# Antibody Fv design against a Xanthomonadaceae DUF5076 domain-containing protein

Target: MKPLVIPPAAQRDESARQLISAWAAEKGLHCTLNIGMWHNSGRDEPASWGILLSDLARHAANALQEEYGLDSGDTLARIRQAFDMELADPTSDTTGAFNHGHS

Starting Fv, numbered sequentially along each chain: VH: DVQLQESGPGLVKPSQSLSLTCTVTGYSIAGVDEWNWIRQFPGNKLEWMGYINFLGRIFYNPSLKSRISITRDTSKNQFFLQLNSVTTEDTATYYCAINYGHKHYWGQGTLVTVSA VL: DIVLTQSPTIMSVSPGEKVTLTCSASSSVGTNGFYWYQQKPGSSPKVWIYSASNLASGVPARFSGSGSGTSYSLTISSMEAEDAASYFCLQMNVIPDTFGGGTKLELK

Structure prediction before any mutation:
């Protein structure tokens, strides 16, 4: 088992908090999420998770540009399209093939 | 004890920029927090101006459009307000505040008057 | 923007009387993001009630908060002289955060 390297900034900051742990395991995606941070502060947590996920999409696009030279604008558009299709319950996917559980 | 202190000029001329500093002492936890500017007009109406959150994301009140800038220097425990192109309607008491969970820490406020 | 409406602007109450302050919102606000502040002259606002119904530390038990959606209230079961202050509601669910116009509570 080899977790990803903890980012240097998180190693330096004694108050750093992990927000997401995501693993491909047992033929599925398994996640632990830090829930309640926004809600307990009086904020709209669903919207806050939406913003966080958009930040992750931009990080992925930047990494793909650095690694493979993919245009970041086009990459973001493709990420958004796939995201929207999956959230709408991708009935364009076979139900069995794409209905993986999260835990 | 957590203390916030606003500082900056008390008098600003119309069309100039208003600049304020909030200096924070006794606050050592950089967990889930929001560092805010709020102003209170003559007549006591309160207006939230914006904040920087614990992820460094900045949110502004749309009413201030592109006139406002908020920045933070965590190494000095300070954060800053700049409001451009001020008018007499920007005359108010300006507060800085840190929200940590449901606890809200406010400075004492500083009156800024915009007058010719 | 969510508009919070507090009326009247000034309310005068005799010692020992029950006080109810109301705040109505132009659209629904989650209770987790609904707050009441108390402000006395010369001082900054203080959180008085958080998440619609929870008393902040040091707030007397005669205070209570209630409501959901578009209608919220702050109640003082028996008015005391020290309760004379301005009270503001705040919503921070939907950016921009917005305050009510306040009710100045005076002792008769």
């Amino acid at each position: 088992m080899k977790p990803l390297v903890i980012p240097p900034a998180a190693q330096r900051d004694e108050s750093a908090r992990q927000l997401i742990s995501a693993w491909a395991a047992e033929k599925g995606l398994h996640c632990t999420l830090n829930i309640g941070m926004w809600h307990n502060s009086g904020r709209d947590e669903p919207a806050s998770w939406g913003i966080l996920l958009s930040d992750l999409a931009r990080h992925a696009a930047n990494a793909l540009q650095e690694e493979y030279g993919l245009d970041s604008g086009d990459t973001l558009a493709r990420i958004r399209q796939a995201f929207d299709m999956e959230l709408a319950d991708p009935t364009s996917d076979t139900t069995g093939a794409f209905n993986h559980g999260h835990s | 004890d957590v203390q916030l202190q606003e500082s900056g000029p008390g008098l600003v001329k119309p069309s100039q920029s208003l600049s304020l500093t909030c200096t924070v002492t006794g606050y050592s936890i950089a967990g889930v927090d929001e560092w805010n500017w709020i102003r209170q007009f003559p007549g006591n109406k309160l207006e939230w101006m914006g904040y920087i959150n614990f992820l460094g994301r900045i949110f502004y009140n749309p009413s201030l459009k592109s006139r406002i800038s908020i920045t933070r220097d965590t190494s000095k425990n300070q954060f800053f307000l700049q409001l451009n192109s001020v008018t007499t309607e920007d005359t108010a008491t300006y507060y800085c505040a840190i929200n940590y969970g449901h606890k809200h820490y406010w400075g004492q406020g500083t009156l800024v008057t915009v007058s010719a | 923007d969510i508009v919070l409406t507090q009326s009247p602007t000034i309310m005068s109450v005799s010692p020992g009387e029950k006080v109810t302050l109301t705040c109505s919102a132009s659209s629904s606000v989650g209770t987790n993001g609904f707050y009441w502040y108390q402000q006395k002259p010369g001082s900054s606002p203080k959180v008085w009630i958080y998440s619609a119904s929870n008393l902040a530390s040091g707030v007397p038990a005669r205070f209570s908060g209630s409501g959901s959606g578009t209608s919220y209230s702050l109640t003082i079961s028996s008015m005391e002289a020290e309760d004379a202050a301005s009270y503001f509601c705040l919503q921070m669910n939907v950016i921009p955060d917005t305050f009510g116009g306040g009710t100045k509570l005076e002792l008769k």

All structures and binding changes here are computed predictions, not measurements.

## CDR-H2 and the pocket around target R43

Q: What does VH Y51L/F54Y, in CDR-H2, do together with VL Y35T?

A: The modelled interaction gets weaker. In the parent, VH Y51 rests against target R43, VH F54 against M37 and W38, and VL Y35 grazes S41. The variant cannot be placed reliably, so the cause is unclear.

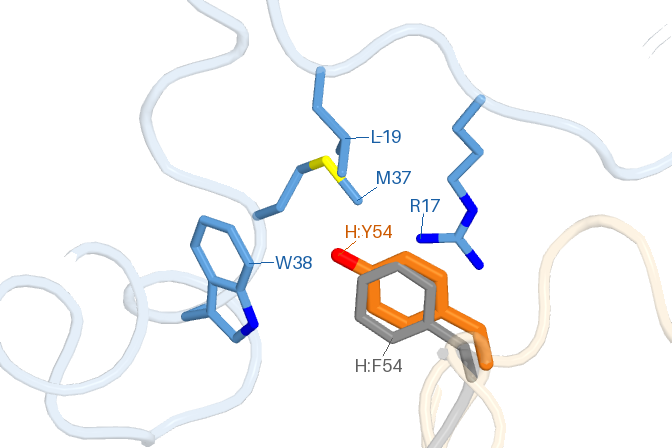
VH F54Y near target R17, L19, M37 and W38, with the old side chain gray, the new orange and the target blue. Throughout, dashed lines are the polar contacts of just the one model drawn; a bond that most other predictions lack is treated as absent in the text.

Q: What if VH F54Y comes with VH R57I?

A: This scores far below the parent, with no dependable binding geometry. VH R57 lay against target I51 and paired with D55. Isoleucine cannot form that salt bridge, which may contribute.

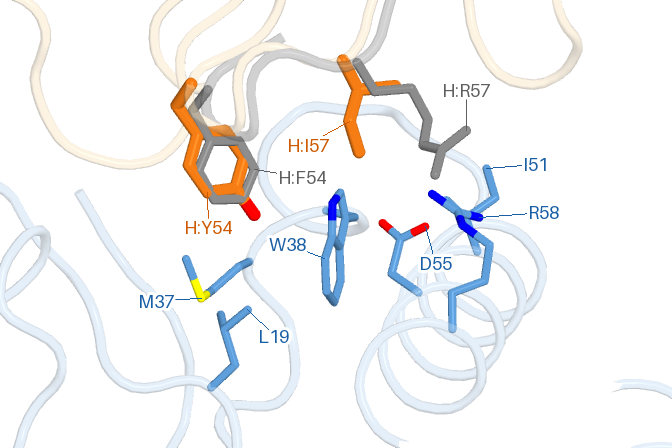
VH F54Y/R57I near target M37, W38, I51 and D55.

Q: How do VH H102Y and VL M92F, in the CDR3 loops, fare?

A: Predicted binding is much weaker. VH H102 only brushed target N40, whereas VL M92 fitted against G42 and R43. A rigid ring may not suit the space of a flexible methionine, but the variant's placement is too uncertain to tell.

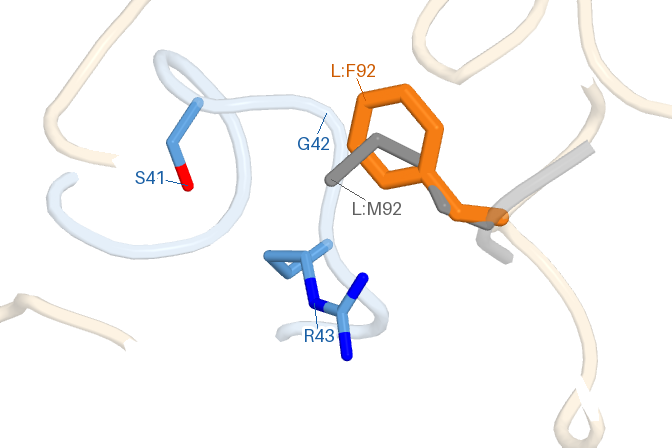
VL M92F near target S41, G42 and R43.

Q: What about VH Y51R with VL N32R/D97E?

A: The variant falls far below the parent and has no trustworthy pose. All three original residues contacted target R43, VL D97 through a salt bridge. Two new arginines could plausibly repel that positive side chain.

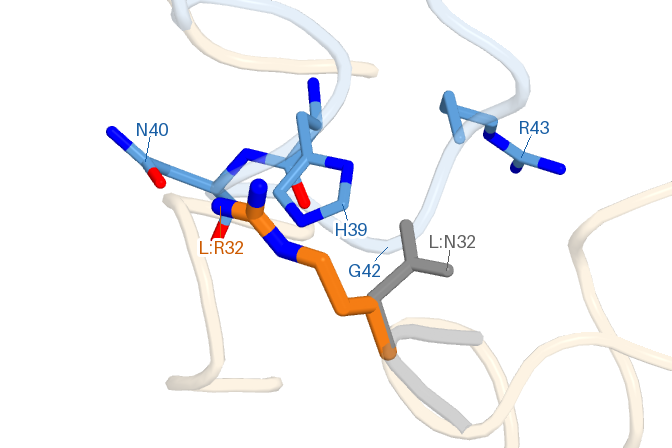
VL N32R, overlaid on the parent's pose, near target H39, G42 and R43.

## CDR-L1, CDR-H1 and their neighbours

Q: What follows from VL G30R/I95Y, in CDR-L1 and CDR-L3?

A: The modelled interaction gets stronger, and this variant becomes the parent. VL R30 forms a salt bridge with target D44 where glycine made no lasting contact. VL I95 grazed target R43, and its replacement has no steady partner here. The charge pair is the likelier explanation, though neither mutation is tested alone.

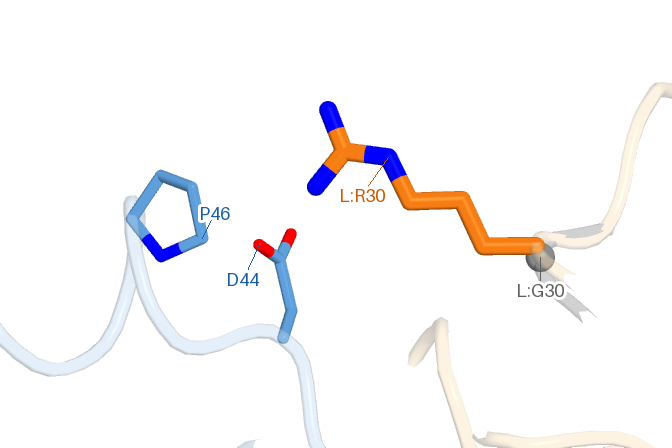
VL G30R near target D44 and P46.

Q: How does VH E34R/L55A with VL M92G compare?

A: It scores far below the parent and cannot be positioned with confidence. VH E34 paired with target R43, so reversing its charge probably brings repulsion. Glycine also removes the VL M92 side chain from beside target G42 and R43, while VH L55 had only skimmed L19 and W38.

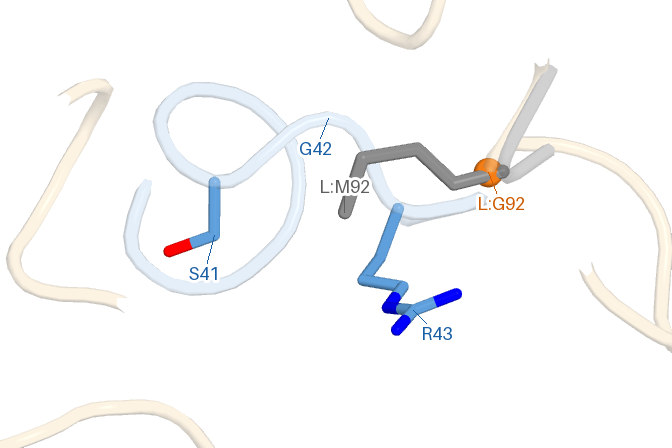
VL M92G, overlaid on the parent's pose, near target G42 and R43.

Q: What happens with VH D33L/Y51Q and VL N32Q?

A: Predicted binding weakens. VH L33 gives up aspartate's salt bridge to target R17 and hydrogen bond to S41, and VH Q51 hardly reaches R43. VL Q32 still touches target H39 but loses the hydrogen bonds to H39 and R43, suggesting that the shorter asparagine positions its amide better.

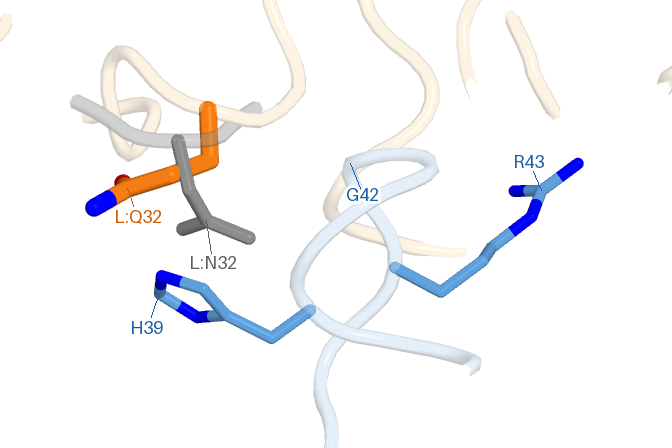
VL N32Q near target H39, G42 and R43.

Q: And the chemically conservative VH D33E/F54Y?

A: It scores below the parent. VH E33 keeps the charge but loses the bonds to target R17 and S41. VH Y54 hydrogen-bonds to target W38 in place of phenylalanine's packing against R17, M37 and W38. The bridge from VL R30 to target D44 also disappears.

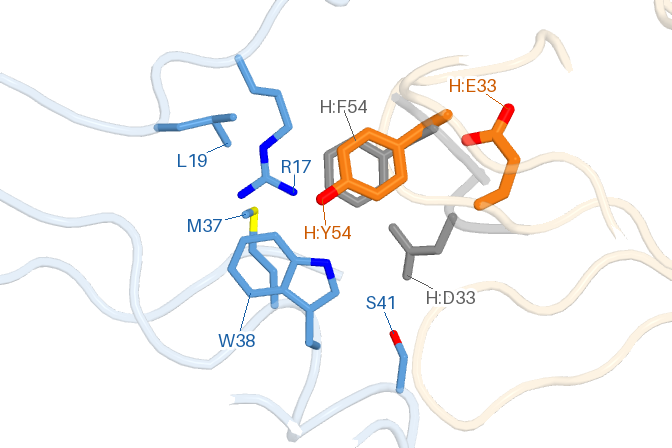
VH D33E/F54Y near target R17, M37, W38 and S41.

Q: What is the effect of VH A30F with VL R30L?

A: The computed interaction gets weaker. VH F30 makes fuller contact with target S15 than alanine did, but VL L30 cannot pair with D44. The lost salt bridge seems to outweigh the added packing.

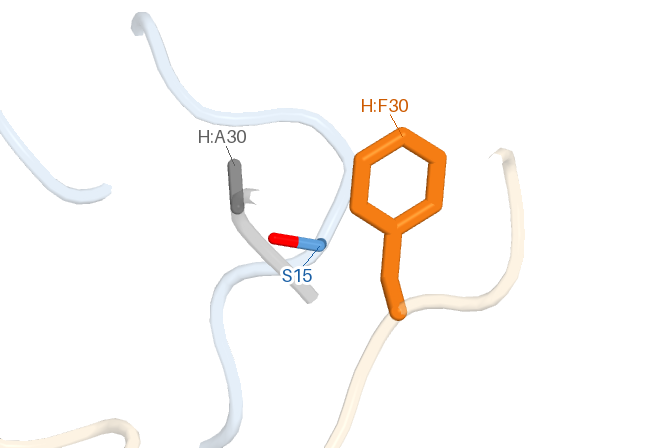
VH A30F near target S15, with the parent overlaid on the variant's pose.

Q: What does VH D33F/Y100E, spanning CDR-H1 and CDR-H3, do?

A: It scores above the parent and is carried forward. VH F33 trades aspartate's polar bonds for packing against target M37, W38 and S41. VH E100 takes over the salt bridge to target R17, from a position where tyrosine had no stable contact, and VH F54 gains contact with L19. The mutations appear complementary, with one covering a hydrophobic patch and the other keeping the arginine paired.

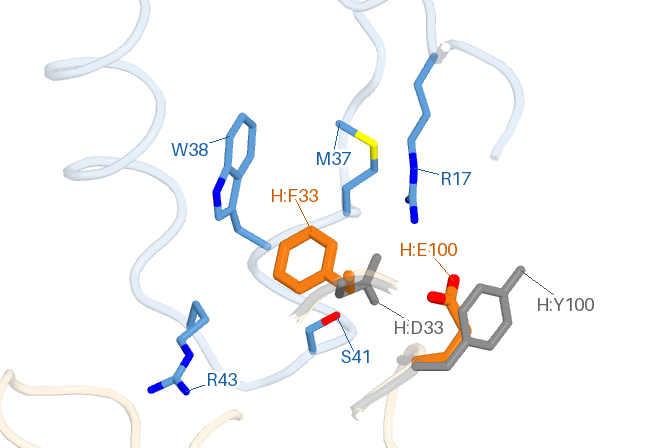
VH D33F/Y100E near target R17, M37, W38 and S41.

## The target's helices and the loop between them

Q: How does VH E34D/R57H with VL P96S fare?

A: The modelled interaction strengthens, making this the new parent. VH D34 keeps the bridge to target R43, and VL S96, like the proline, has no steady contact. VH H57 stays against target I51 and swaps the salt bridge with D55 for a hydrogen bond, possibly easing repulsion from target R58.

Elsewhere, VH L55, F59 and H102 gain contacts with target L19, I51 and N40, respectively. Hydrogen bonds from VH A30 and Y51 are lost, as is the VL R30 salt bridge. No single mutation can take the credit.

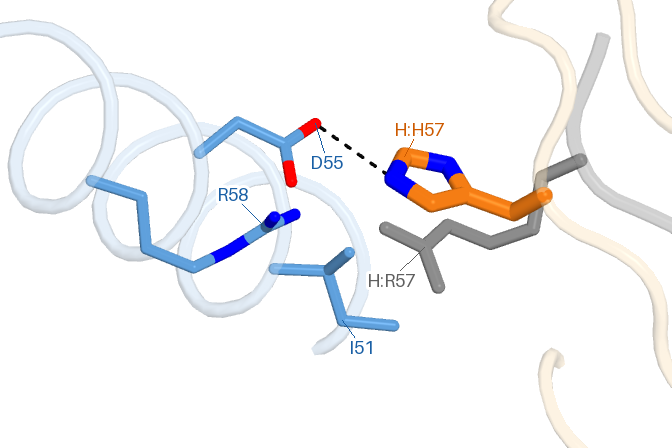
VH R57H near target I51, D55 and R58.

Q: What about VH Y51N/L55D, both in CDR-H2?

A: The variant scores below the parent. Asparagine retains little of tyrosine's contact with target R43. VH D55 abandons leucine's packing against target L19 and sits near the target's own D55, where like charges probably repel.

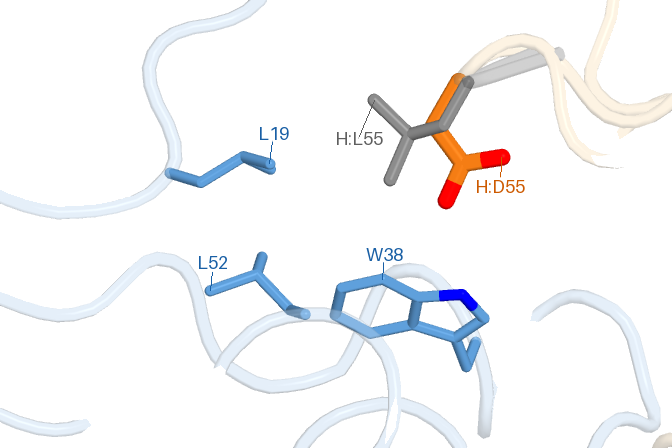
VH L55D near target L19, W38 and L52.

Q: What happens when VH F33L joins VL G33Y?

A: Predicted binding becomes much weaker. VH L33 holds on to target M37 but not W38 or S41. VL Y33 reaches target G42 through E45, where glycine only grazed G42, yet VL R30 loses its backbone hydrogen bonds to that same stretch. The tyrosine may be displacing useful contacts as it makes its own.

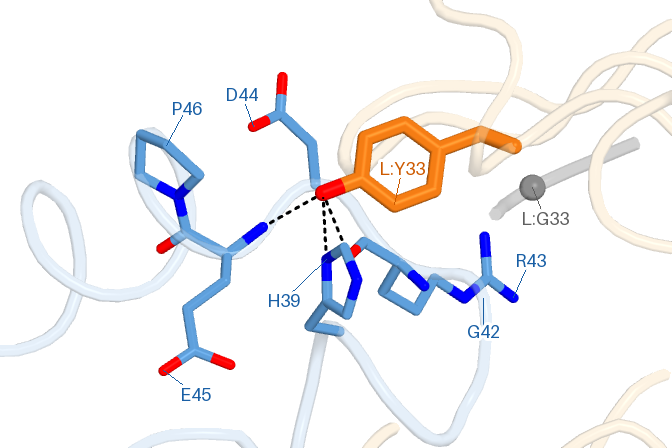
VL G33Y near target G42, R43, D44 and E45.

Q: How do the smaller side chains of VH H57A/F59V compare?

A: They score far below the parent. Both original rings lay against target I51, and VH H57 also hydrogen-bonded to D55. Neither replacement keeps a steady contact, presumably because both are too short to reach this helix.

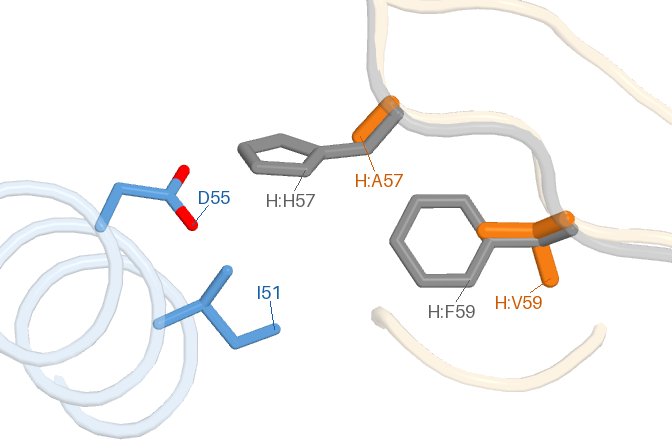
VH H57A/F59V near target I51 and D55.

Q: What does VH Y51F with VL Y35S change?

A: The modelled interaction gets weaker. VH F51 still rests against target R43, but VL S35 loses tyrosine's light touch on S41 and G42, and VH F59 slips off I51. These contacts do not settle whether the missing hydroxyl at VH 51 matters.

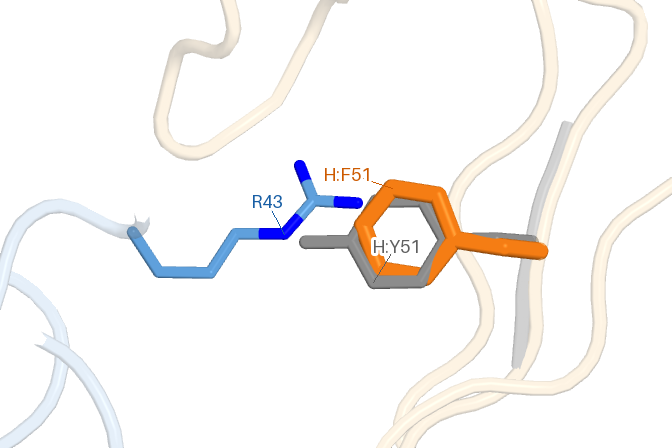
VH Y51F near target R43.

Q: And VH Y51I with VL D97N?

A: This scores below the parent. VH I51 scarcely meets target R43, and neutral VL N97 offers it a hydrogen bond instead of a salt bridge. Both changes plausibly loosen the hold on the arginine, and VH F59 again loses contact with target I51.

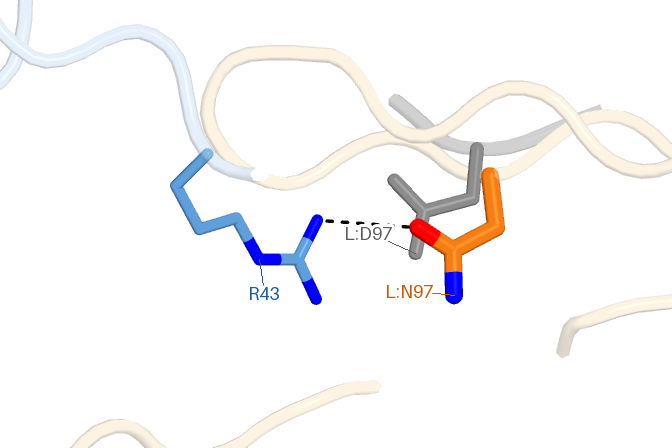
VL D97N near target R43.

## What this target wants from a binder

The best design carries VH D33F/E34D/R57H/Y100E and VL G30R/I95Y/P96S. It scores far above the start, and its predicted interface is moderately confident.

Final Fv: VH: DVQLQESGPGLVKPSQSLSLTCTVTGYSIAGVFDWNWIRQFPGNKLEWMGYINFLGHIFYNPSLKSRISITRDTSKNQFFLQLNSVTTEDTATYYCAINEGHKHYWGQGTLVTVSA VL: DIVLTQSPTIMSVSPGEKVTLTCSASSSVRTNGFYWYQQKPGSSPKVWIYSASNLASGVPARFSGSGSGTSYSLTISSMEAEDAASYFCLQMNVYSDTFGGGTKLELK

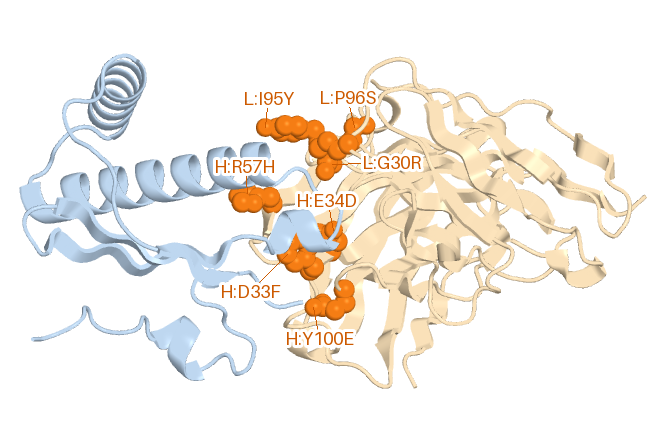
The final complex, with the target pale blue, the binder pale orange and side chains that differ from the start as orange spheres.

The predictions favor surrounding target R43 with acids at VH 34 and VL 97, tyrosine at VH 51 and methionine at VL 92. Beside them, VL R30 and N32 supply hydrogen bonds to the target's backbone.

They also favor phenylalanines at VH 33 and 54 over target M37 and W38, with leucine at VH 55 against L19. VH F33 is favored in combination with VH E100, although that acid's bridge to target R17 is not evident in the final model. Target I51 is covered by the rings of VH H57, VH F59 and VL Y95, with the histidine also bonding to target D55.

Judging from combined mutations, the predictions disfavor positive charge at VH 34 or 51, an acid at VH 55, tyrosine at VH 54, bulk at VL 33 and small side chains facing target I51. Every variant that replaces VH Y51 scores below its parent, though that mutation never comes alone.